The target is the anti-sigma F factor antagonist from a Clostridiaceae bacterium.

Target sequence: MNLQVKFSNKGNILIVRLIGELDHHASDYVRRKIDGEMIKPTTKNIIFDLSNLSFMDSSGIGIIMGRYRAISRINGQIAVACSNAQILKLLEMSGISKVIQIFSDADKAVKSMLGVTKK

Starting nanobody, numbered sequentially along the chain: QVQLQESGGGLVQAGGSLTLSCAVSGLTFSDYDMGWFRQAPGKEREFVAAIDGLIGFTYYTDSVKGRFTISRDNAKNTVFLQMNSLKPEDTAVYYCAASEDISDFLGGKLGAIYYWGQGTQVTVSS

The two are predicted to dock like this:
């Protein structure tokens, strides 16, 4: 499979870095890896870092939205970092920006979560 | 008690159209993602279409893209499947399904689905 999932933490923020191609063939694997990491009690907030994806289809929207529901139940914040124009088009067309803020990179998303508490 | 009741199935000639409906009660409809599965004789139940409860984004299996349209009416607690250009291969029992994680539909794991309807038969004659 041409996809890697890497995790890092900044306090209670889980940063999920996806590298390669995210399609329906990879989606179950990615979901399971993320869910296994999210069960840790220290995780409150999530950033999906899509900066290293070369491709994403609609299954990626589903993964993000399912995790949005889970984080919302614990009053956490979620964000997406993405600079790829084709993936940004998919994110915008899906309507995900109605509920999830999209940043150009993960560092900006982290600063937003640490510097600005949601009103 | 949660209930999912499908309707709209029947016999139709190839090339024809049908609209399936699924009325949902016993849950807060907007909290659930909704979808359709189908099961042909001798085959396993397979994913057809799903619709997100938050942003309304739709998902389809490849064999129905461009022919089937899923939609939902949150005011009526109802999900619809518009089936156009029907083929004999679409013959199956169609099941309405509900879950709180849209990935449960896309991953192909039937055991992750929270609620199932009883099914409605669609038969497409050549």
């Amino acid at each position: 499979m041409n996809l890697q999932v890497k995790f890092s933490n900044k306090g209670n923020i889980l940063i999920v870095r996806l590298i390669g191609e995210l399609d329906h063939h990879a989606s179950d694997y990615v979901r399971r890896k993320i869910d296994g990491e999210m069960i840790k009690p220290t995780t409150k907030n999530i950033i999906f870092d899509l900066s290293n994806l070369s491709f994403m289809d609609s299954s990626g929207i589903g993964i993000i939205m399912g995790r949005y529901r889970a984080i919302s139940r614990i009053n956490g914040q979620i964000a997406v970092a993405c600079s790829n124009a084709q993936i940004l088009k998919l994110l915008e067309m899906s309507g995900i920006s109605k509920v999830i803020q999209i940043f150009s990179d993960a560092d900006k998303a982290v600063k937003s979560m640490l510097g600005v508490t949601k009103k | 008690q949660v209930q999912l009741q499908e309707s709209g199935g029947g016999l139709v000639q190839a090339g024809g159209s049908l609209t399936l409906s699924c009325a949902v009660s016993g849950l807060t409809f907007s909290d659930y993602d909704m979808g359709w599965f189908r099961q042909a004789p001798g085959k396993e139940r397979e994913f057809v279409a799903a619709i997100d409860g938050l942003i309304g984004f739709t998902y389809y299996t490849d064999s129905v893209k461009g022919r089937f349209t899923i939609s939902r009416d949150n005011a009526k607690n109802t999900v619809f499947l518009q089936m156009n250009s029907l083929k004999p291969e679409d013959t199956a029992v169609y099941y309405c399904a509900a879950s709180e994680d849209i990935s449960d539909f896309l991953g192909g794991k039937l055991g992750a689905i929270y609620y199932w309807g009883q099914g409605t038969q669609v038969t497409v004659s050549s």

All structures and binding effects here are model predictions, and experiments might show something different.

The first mutant is D31A/E100H/D101G. In the starting binder, Asp31 makes a backbone hydrogen bond to target Arg69, while Glu100 forms a salt bridge with target Arg73, and Asp101 with target Arg31 and Arg67. Computed binding goes down sharply, so the starting design remains the parent. No reliable pose emerges, plausibly because three acids facing an arginine-rich surface disappear together.

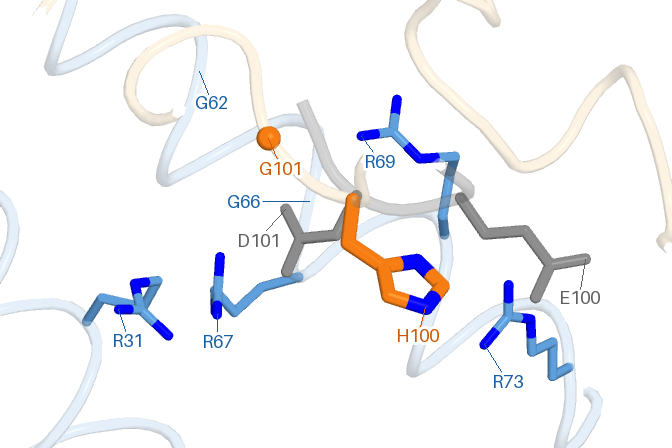
E100H and D101G near target Arg31, Arg67 and Arg73, with old side chains gray, new ones orange and target residues blue. Throughout, dashed lines are the polar contacts of just the one model drawn; only those that persist from model to model count as bonds in the text.

F57T/I102N changes Phe57, which rests against target Ser58, Ile61 and Ser94, and Ile102, which covers target Gly62. The pair is predicted to weaken binding greatly. The binder cannot be placed with confidence; smaller, polar side chains probably cover these patches poorly.

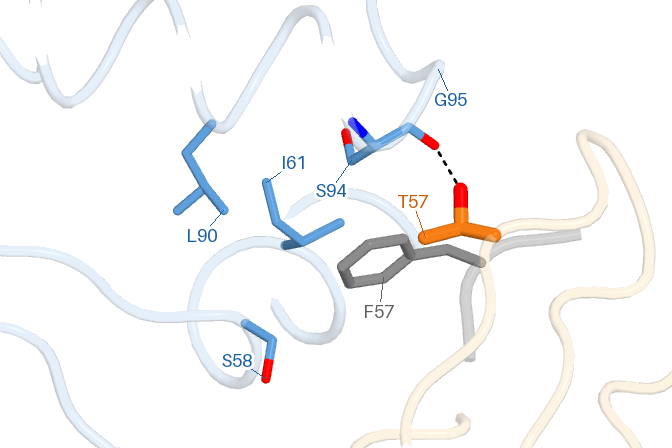
F57T beside target Ser58, Ile61 and Ser94.

In D52H/S103D/G107L, the original Asp52 grazes target Met65, Ser103 meets target Arg31 through packing and a backbone hydrogen bond, and Gly107 has no regular partner. This mutant is expected to be a much weaker binder. It has no dependable pose, and the contacts do not reveal which mutation is responsible.

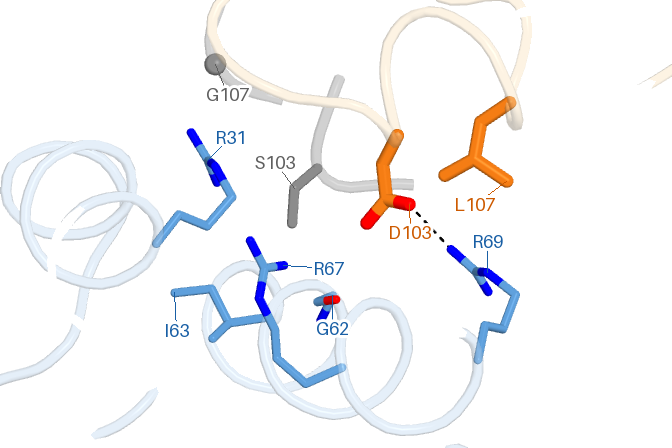
S103D and G107L with target Arg31, Ile63 and Arg67.

D33E/L54I/I55R alters Asp33, salt-bridged to target Arg69; Leu54, against target Met65, Tyr68 and Arg69; and Ile55, among target Met65, Gly95, Ile96 and Val99. The modelled interface deteriorates severely, leaving no convincing pose. Burying arginine's charge in a hydrophobic patch is a likely cause, though the other mutations may contribute.

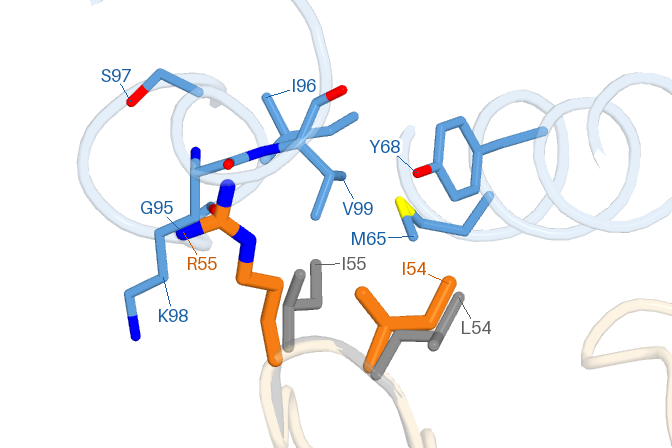
I55R and L54I overlaid on the parent's pose, near target Met65, Tyr68, Ile96 and Val99.

G53W/K109R replaces Gly53, which only brushes target Arg69, and Lys109, which lies near the like-charged target Arg32. Computed binding goes up, and this mutant becomes the parent. Trp53 lies against target Met65, Tyr68 and Arg69, while Arg109 contacts target Arg31 despite their shared charge. Binder Leu54 shifts from target Arg69 to Val99. The added packing probably outweighs the hydrogen bonds lost by binder Tyr59 and Ser103, and the approach of binder Asp101 to the similarly charged target Asp35.

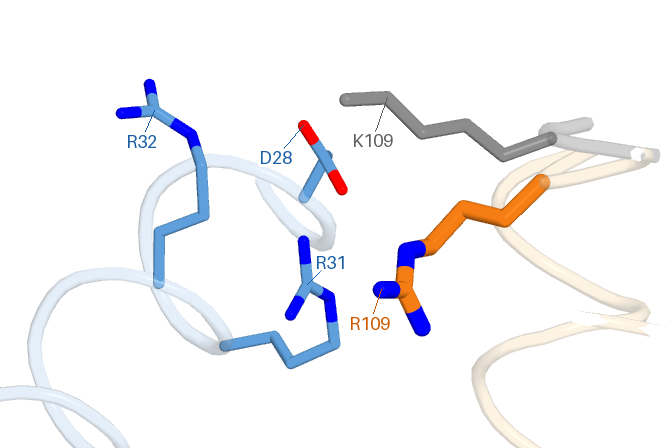
K109R near target Asp28, Arg31 and Arg32.

Next comes L54T/Y59R/I102A. Leu54 touches target Met65, Tyr68 and Val99, Tyr59 spans target Ser58, Ile61 and Gly62, and Ile102 shares that glycine. The combination is expected to hurt binding badly. No trustworthy pose remains, perhaps because nonpolar contact is reduced at several sites at once.

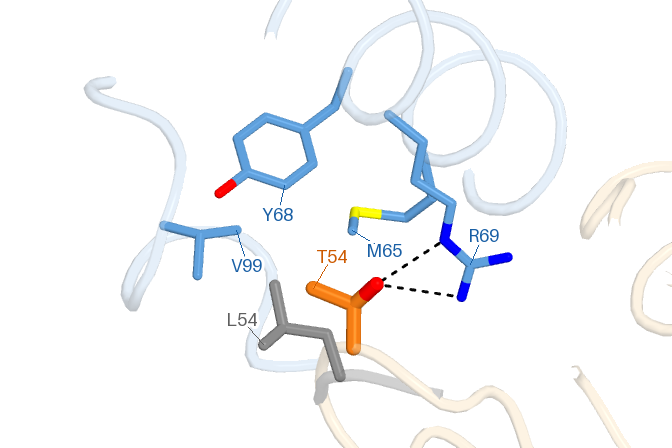
L54T beside target Met65, Tyr68 and Val99.

Y32F/E100D/G107L involves Tyr32, at the fringe of target Arg69; Glu100, which contacts that arginine and pairs with target Arg73; and the unengaged Gly107. The modelled interface improves, and all three mutations carry forward. Phe32 stays peripheral, Asp100 keeps the salt bridge and adds packing against target Arg73, and Leu107 reaches target Ser27, Asp28 and Arg31. This new surface probably offsets binder Ser103's lost contacts with target Arg31 and Arg67. G107L also appeared alongside D52H/S103D, so those partners now look the likelier cause of that loss.

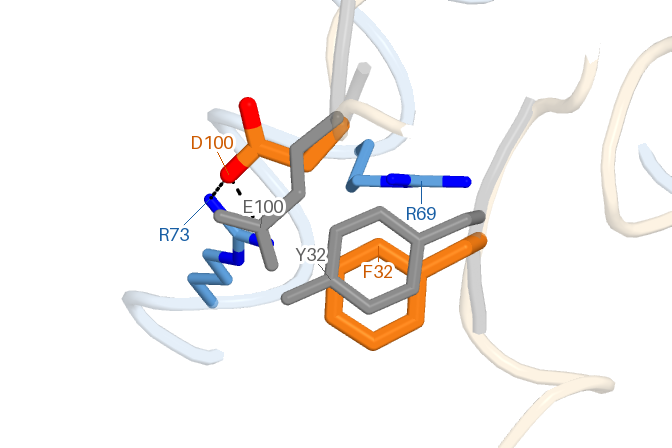
E100D and Y32F with target Arg69 and Arg73.

W53F/I55L changes Trp53, on target Met65, Tyr68 and Arg69, and Ile55, in the patch around target Ile96. It is predicted to weaken binding. Leu55 keeps isoleucine's partners, but Phe53 retains only target Arg69. Binder Leu54 also loses target Met65, and binder Asp100 its backbone hydrogen bond to target Arg69. The smaller ring seems unable to span the surface that tryptophan covers.

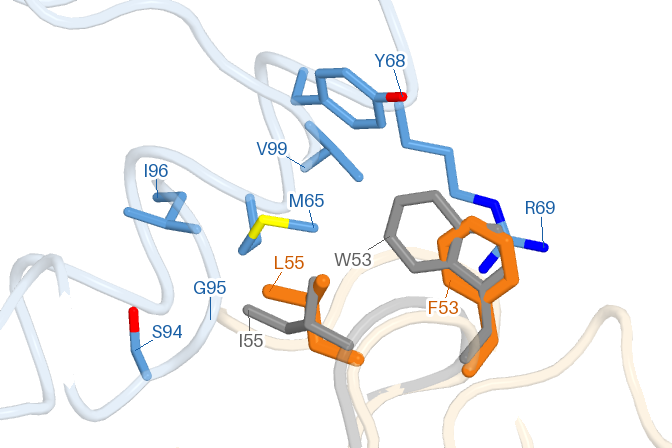
I55L and W53F among target Met65, Tyr68, Arg69 and Ile96.

In D100E/L106R, the outgoing Asp100 engages target Arg69 and Arg73, and Leu106 skims target His24, Ser59 and Gly62. Computed binding falls steeply, and the pose becomes uncertain. Earlier parents accommodated Glu100, so suspicion falls on Arg106, which adds positive charge facing an already basic surface.

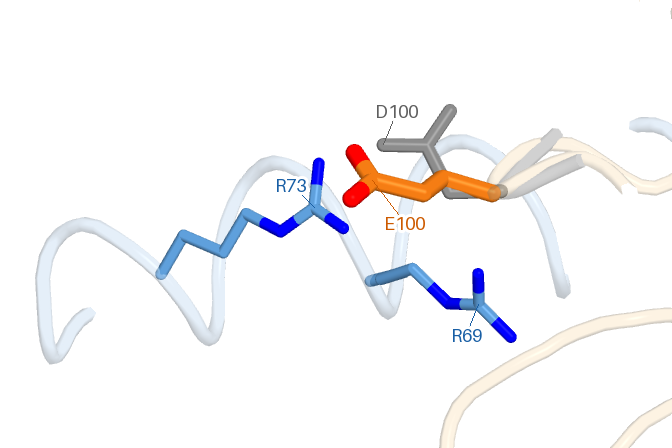
D100E overlaid on the parent's pose, beside target Arg69 and Arg73.

F32V/D33Y/I102F replaces Phe32, in faint contact with target Arg69; Asp33, that arginine's salt-bridge partner; and Ile102, over target Gly62. A far weaker binder is expected, with no well-defined pose. Losing the charge pair could explain this, as could crowding a rigid ring against the target helix.

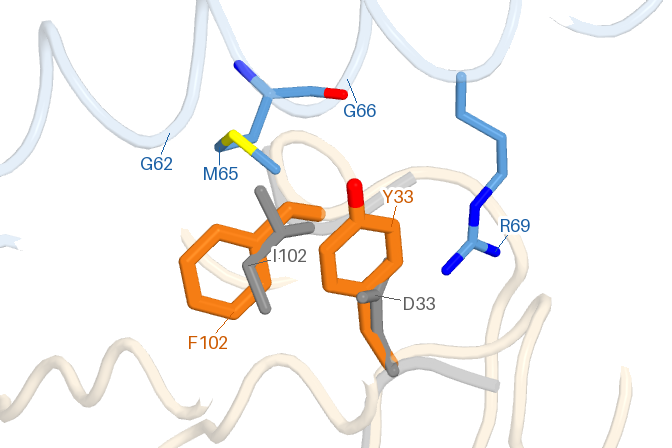
I102F and D33Y superimposed on the parent's pose, with target Gly62, Gly66 and Arg69.

D31Y/L54F puts aromatic rings in place of Asp31, with its backbone hydrogen bond to target Arg69, and Leu54, between target Met65, Tyr68 and Val99. The modelled interface deteriorates greatly. Without a reliable pose the reason is tentative: phenylalanine may be too bulky, or the binder's Asp31 may supply useful negative charge.

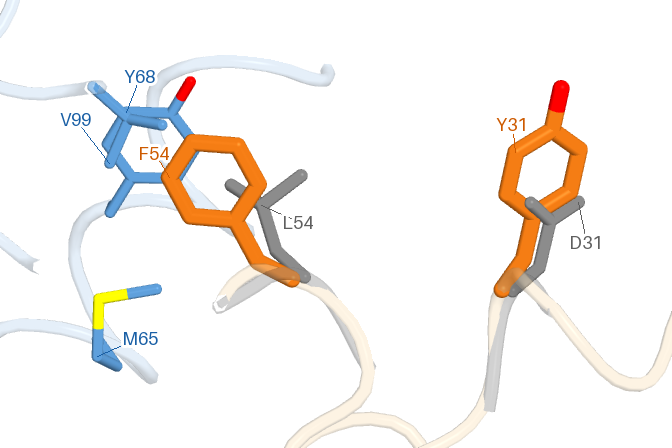
L54F and D31Y overlaid on the parent's pose, with target Met65, Tyr68 and Val99.

F57L/Y59N/I102S changes three residues that together cover target Ser58, Ile61, Gly62 and Ser94. It is predicted to weaken binding severely, and no clear placement survives. Glycine leaves a helix's backbone exposed, and large binder side chains may be needed to fill that hollow.

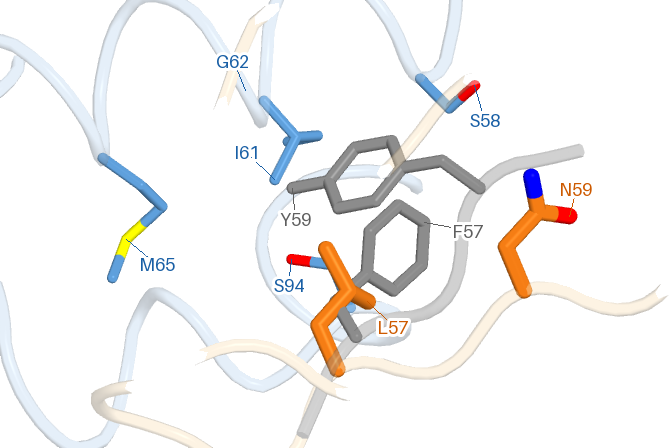
F57L and Y59N near target Ser58, Ile61, Gly62 and Ser94.

W53S/S99Q exchanges Trp53, lying across target Met65, Tyr68 and Arg69, and Ser99, which scarcely reaches that arginine. Computed binding goes down. Ser53 hydrogen-bonds to target Arg69, Gln99 finds no lasting partner, and binder Leu54 loses target Val99, although binder Asp101 moves clear of target Asp35. As with Phe53, the likely cost is tryptophan's broad packing, which a hydrogen bond apparently cannot replace.

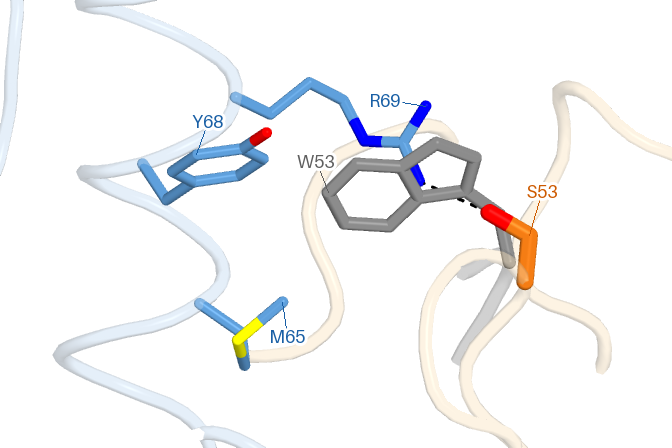
W53S beside target Met65, Tyr68 and Arg69.

F57N/D100G acts on Phe57, against target Ser58, Ile61 and Ser94, and Asp100, against target Arg69 and Arg73. These mutations are expected to hurt greatly, and they yield no credible pose. Removing either the aromatic ring or the salt bridge could be responsible.

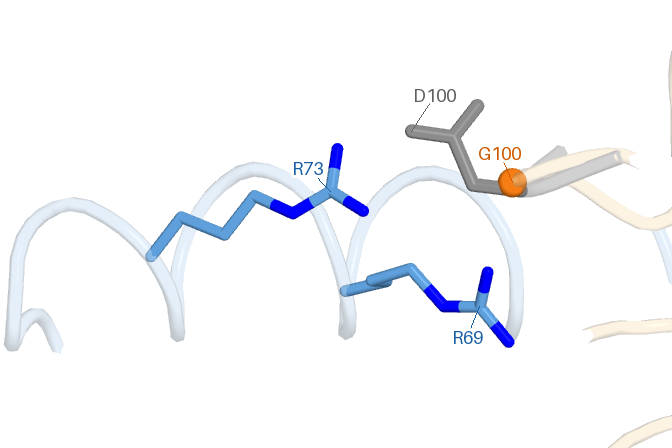
D100G superimposed on the parent's pose, with target Arg69 and Arg73.

In S103T/G108N/G111S, Ser103 by now only grazes target Arg31, Gly62, Ile63 and Arg67, and neither binder glycine holds a steady contact. The mutant is predicted to strengthen binding and becomes the parent. Thr103 settles against target Ile63, probably helped by its extra methyl group, and binder Tyr59 regains its hydrogen bond to the backbone of target Gly62. Asn108 and Ser111 find no consistent partners, so contacts do not explain any contribution they make.

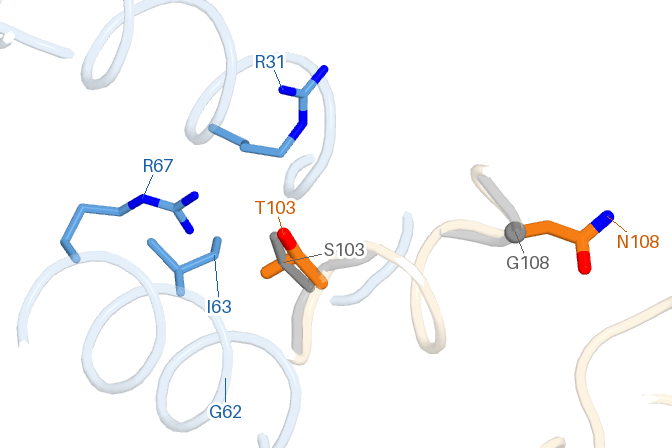
S103T and G108N with target Arg31, Gly62, Ile63 and Arg67.

D52L/Y59G/D100E changes Asp52, at the edge of target Met65; Tyr59, on target Ser58 and Gly62; and Asp100, on target Arg69 and Arg73. The result is expected to be a weaker binder. Leu52 now meets target Met65, Glu100 keeps the salt bridge but packs less, and binder Asp101 and Thr103 gain polar contacts with target Arg31. However, Gly59 has no stable contact, and binder Asp31 and Leu54 lose their holds on target Arg69 and Met65, respectively. The missing tyrosine is plausibly the main cost.

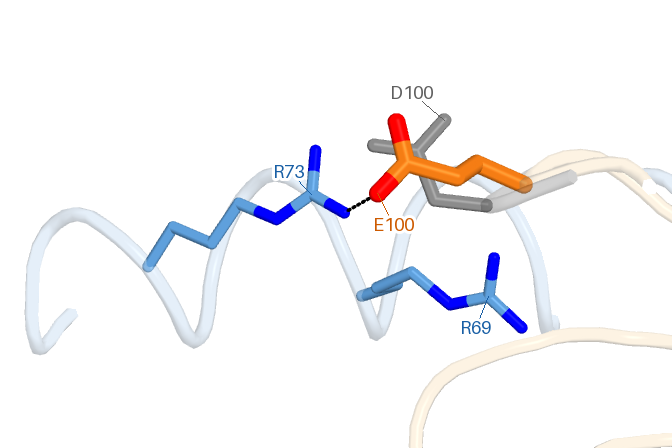
D100E beside target Arg69 and Arg73.

The best design overall carries Y32F/G53W/E100D/S103T/G107L/G108N/K109R/G111S. Its interface is modelled with confidence, and it is expected to be a far stronger binder than the starting nanobody.

Final sequence: QVQLQESGGGLVQAGGSLTLSCAVSGLTFSDFDMGWFRQAPGKEREFVAAIDWLIGFTYYTDSVKGRFTISRDNAKNTVFLQMNSLKPEDTAVYYCAASDDITDFLLNRLSAIYYWGQGTQVTVSS

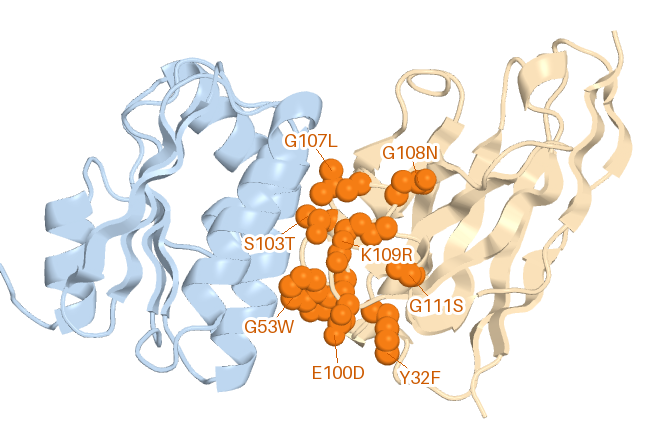
The final complex, with the target pale blue, the binder pale orange and side chains that differ from the start as orange spheres.

Because mutations always came in groups, preferences at single positions are inferences. In the binder's CDR2, the predictions favor a broad hydrophobic face: Trp53 across target Met65, Tyr68 and Arg69, aliphatic Leu54 and Ile55 around target Met65 and Val99, and aromatic Phe57 and Tyr59 along the target helix from Ser58 to Gly62.

They also favor acids facing the target's arginines, with binder Asp31 and Asp33 at Arg69, binder Asp100 at Arg73, and binder Asp101 at Arg67. CDR3 adds packing through Ile102 on target Gly62, a compact Thr103 on target Ile63, and Leu107 and Arg109 on target Arg31. The predictions argue against stripping away the acids, shrinking the CDR2 aromatics, introducing arginine at binder positions 55, 59 or 106, and replacing binder Leu54 or Ile102 with small, polar or aromatic side chains.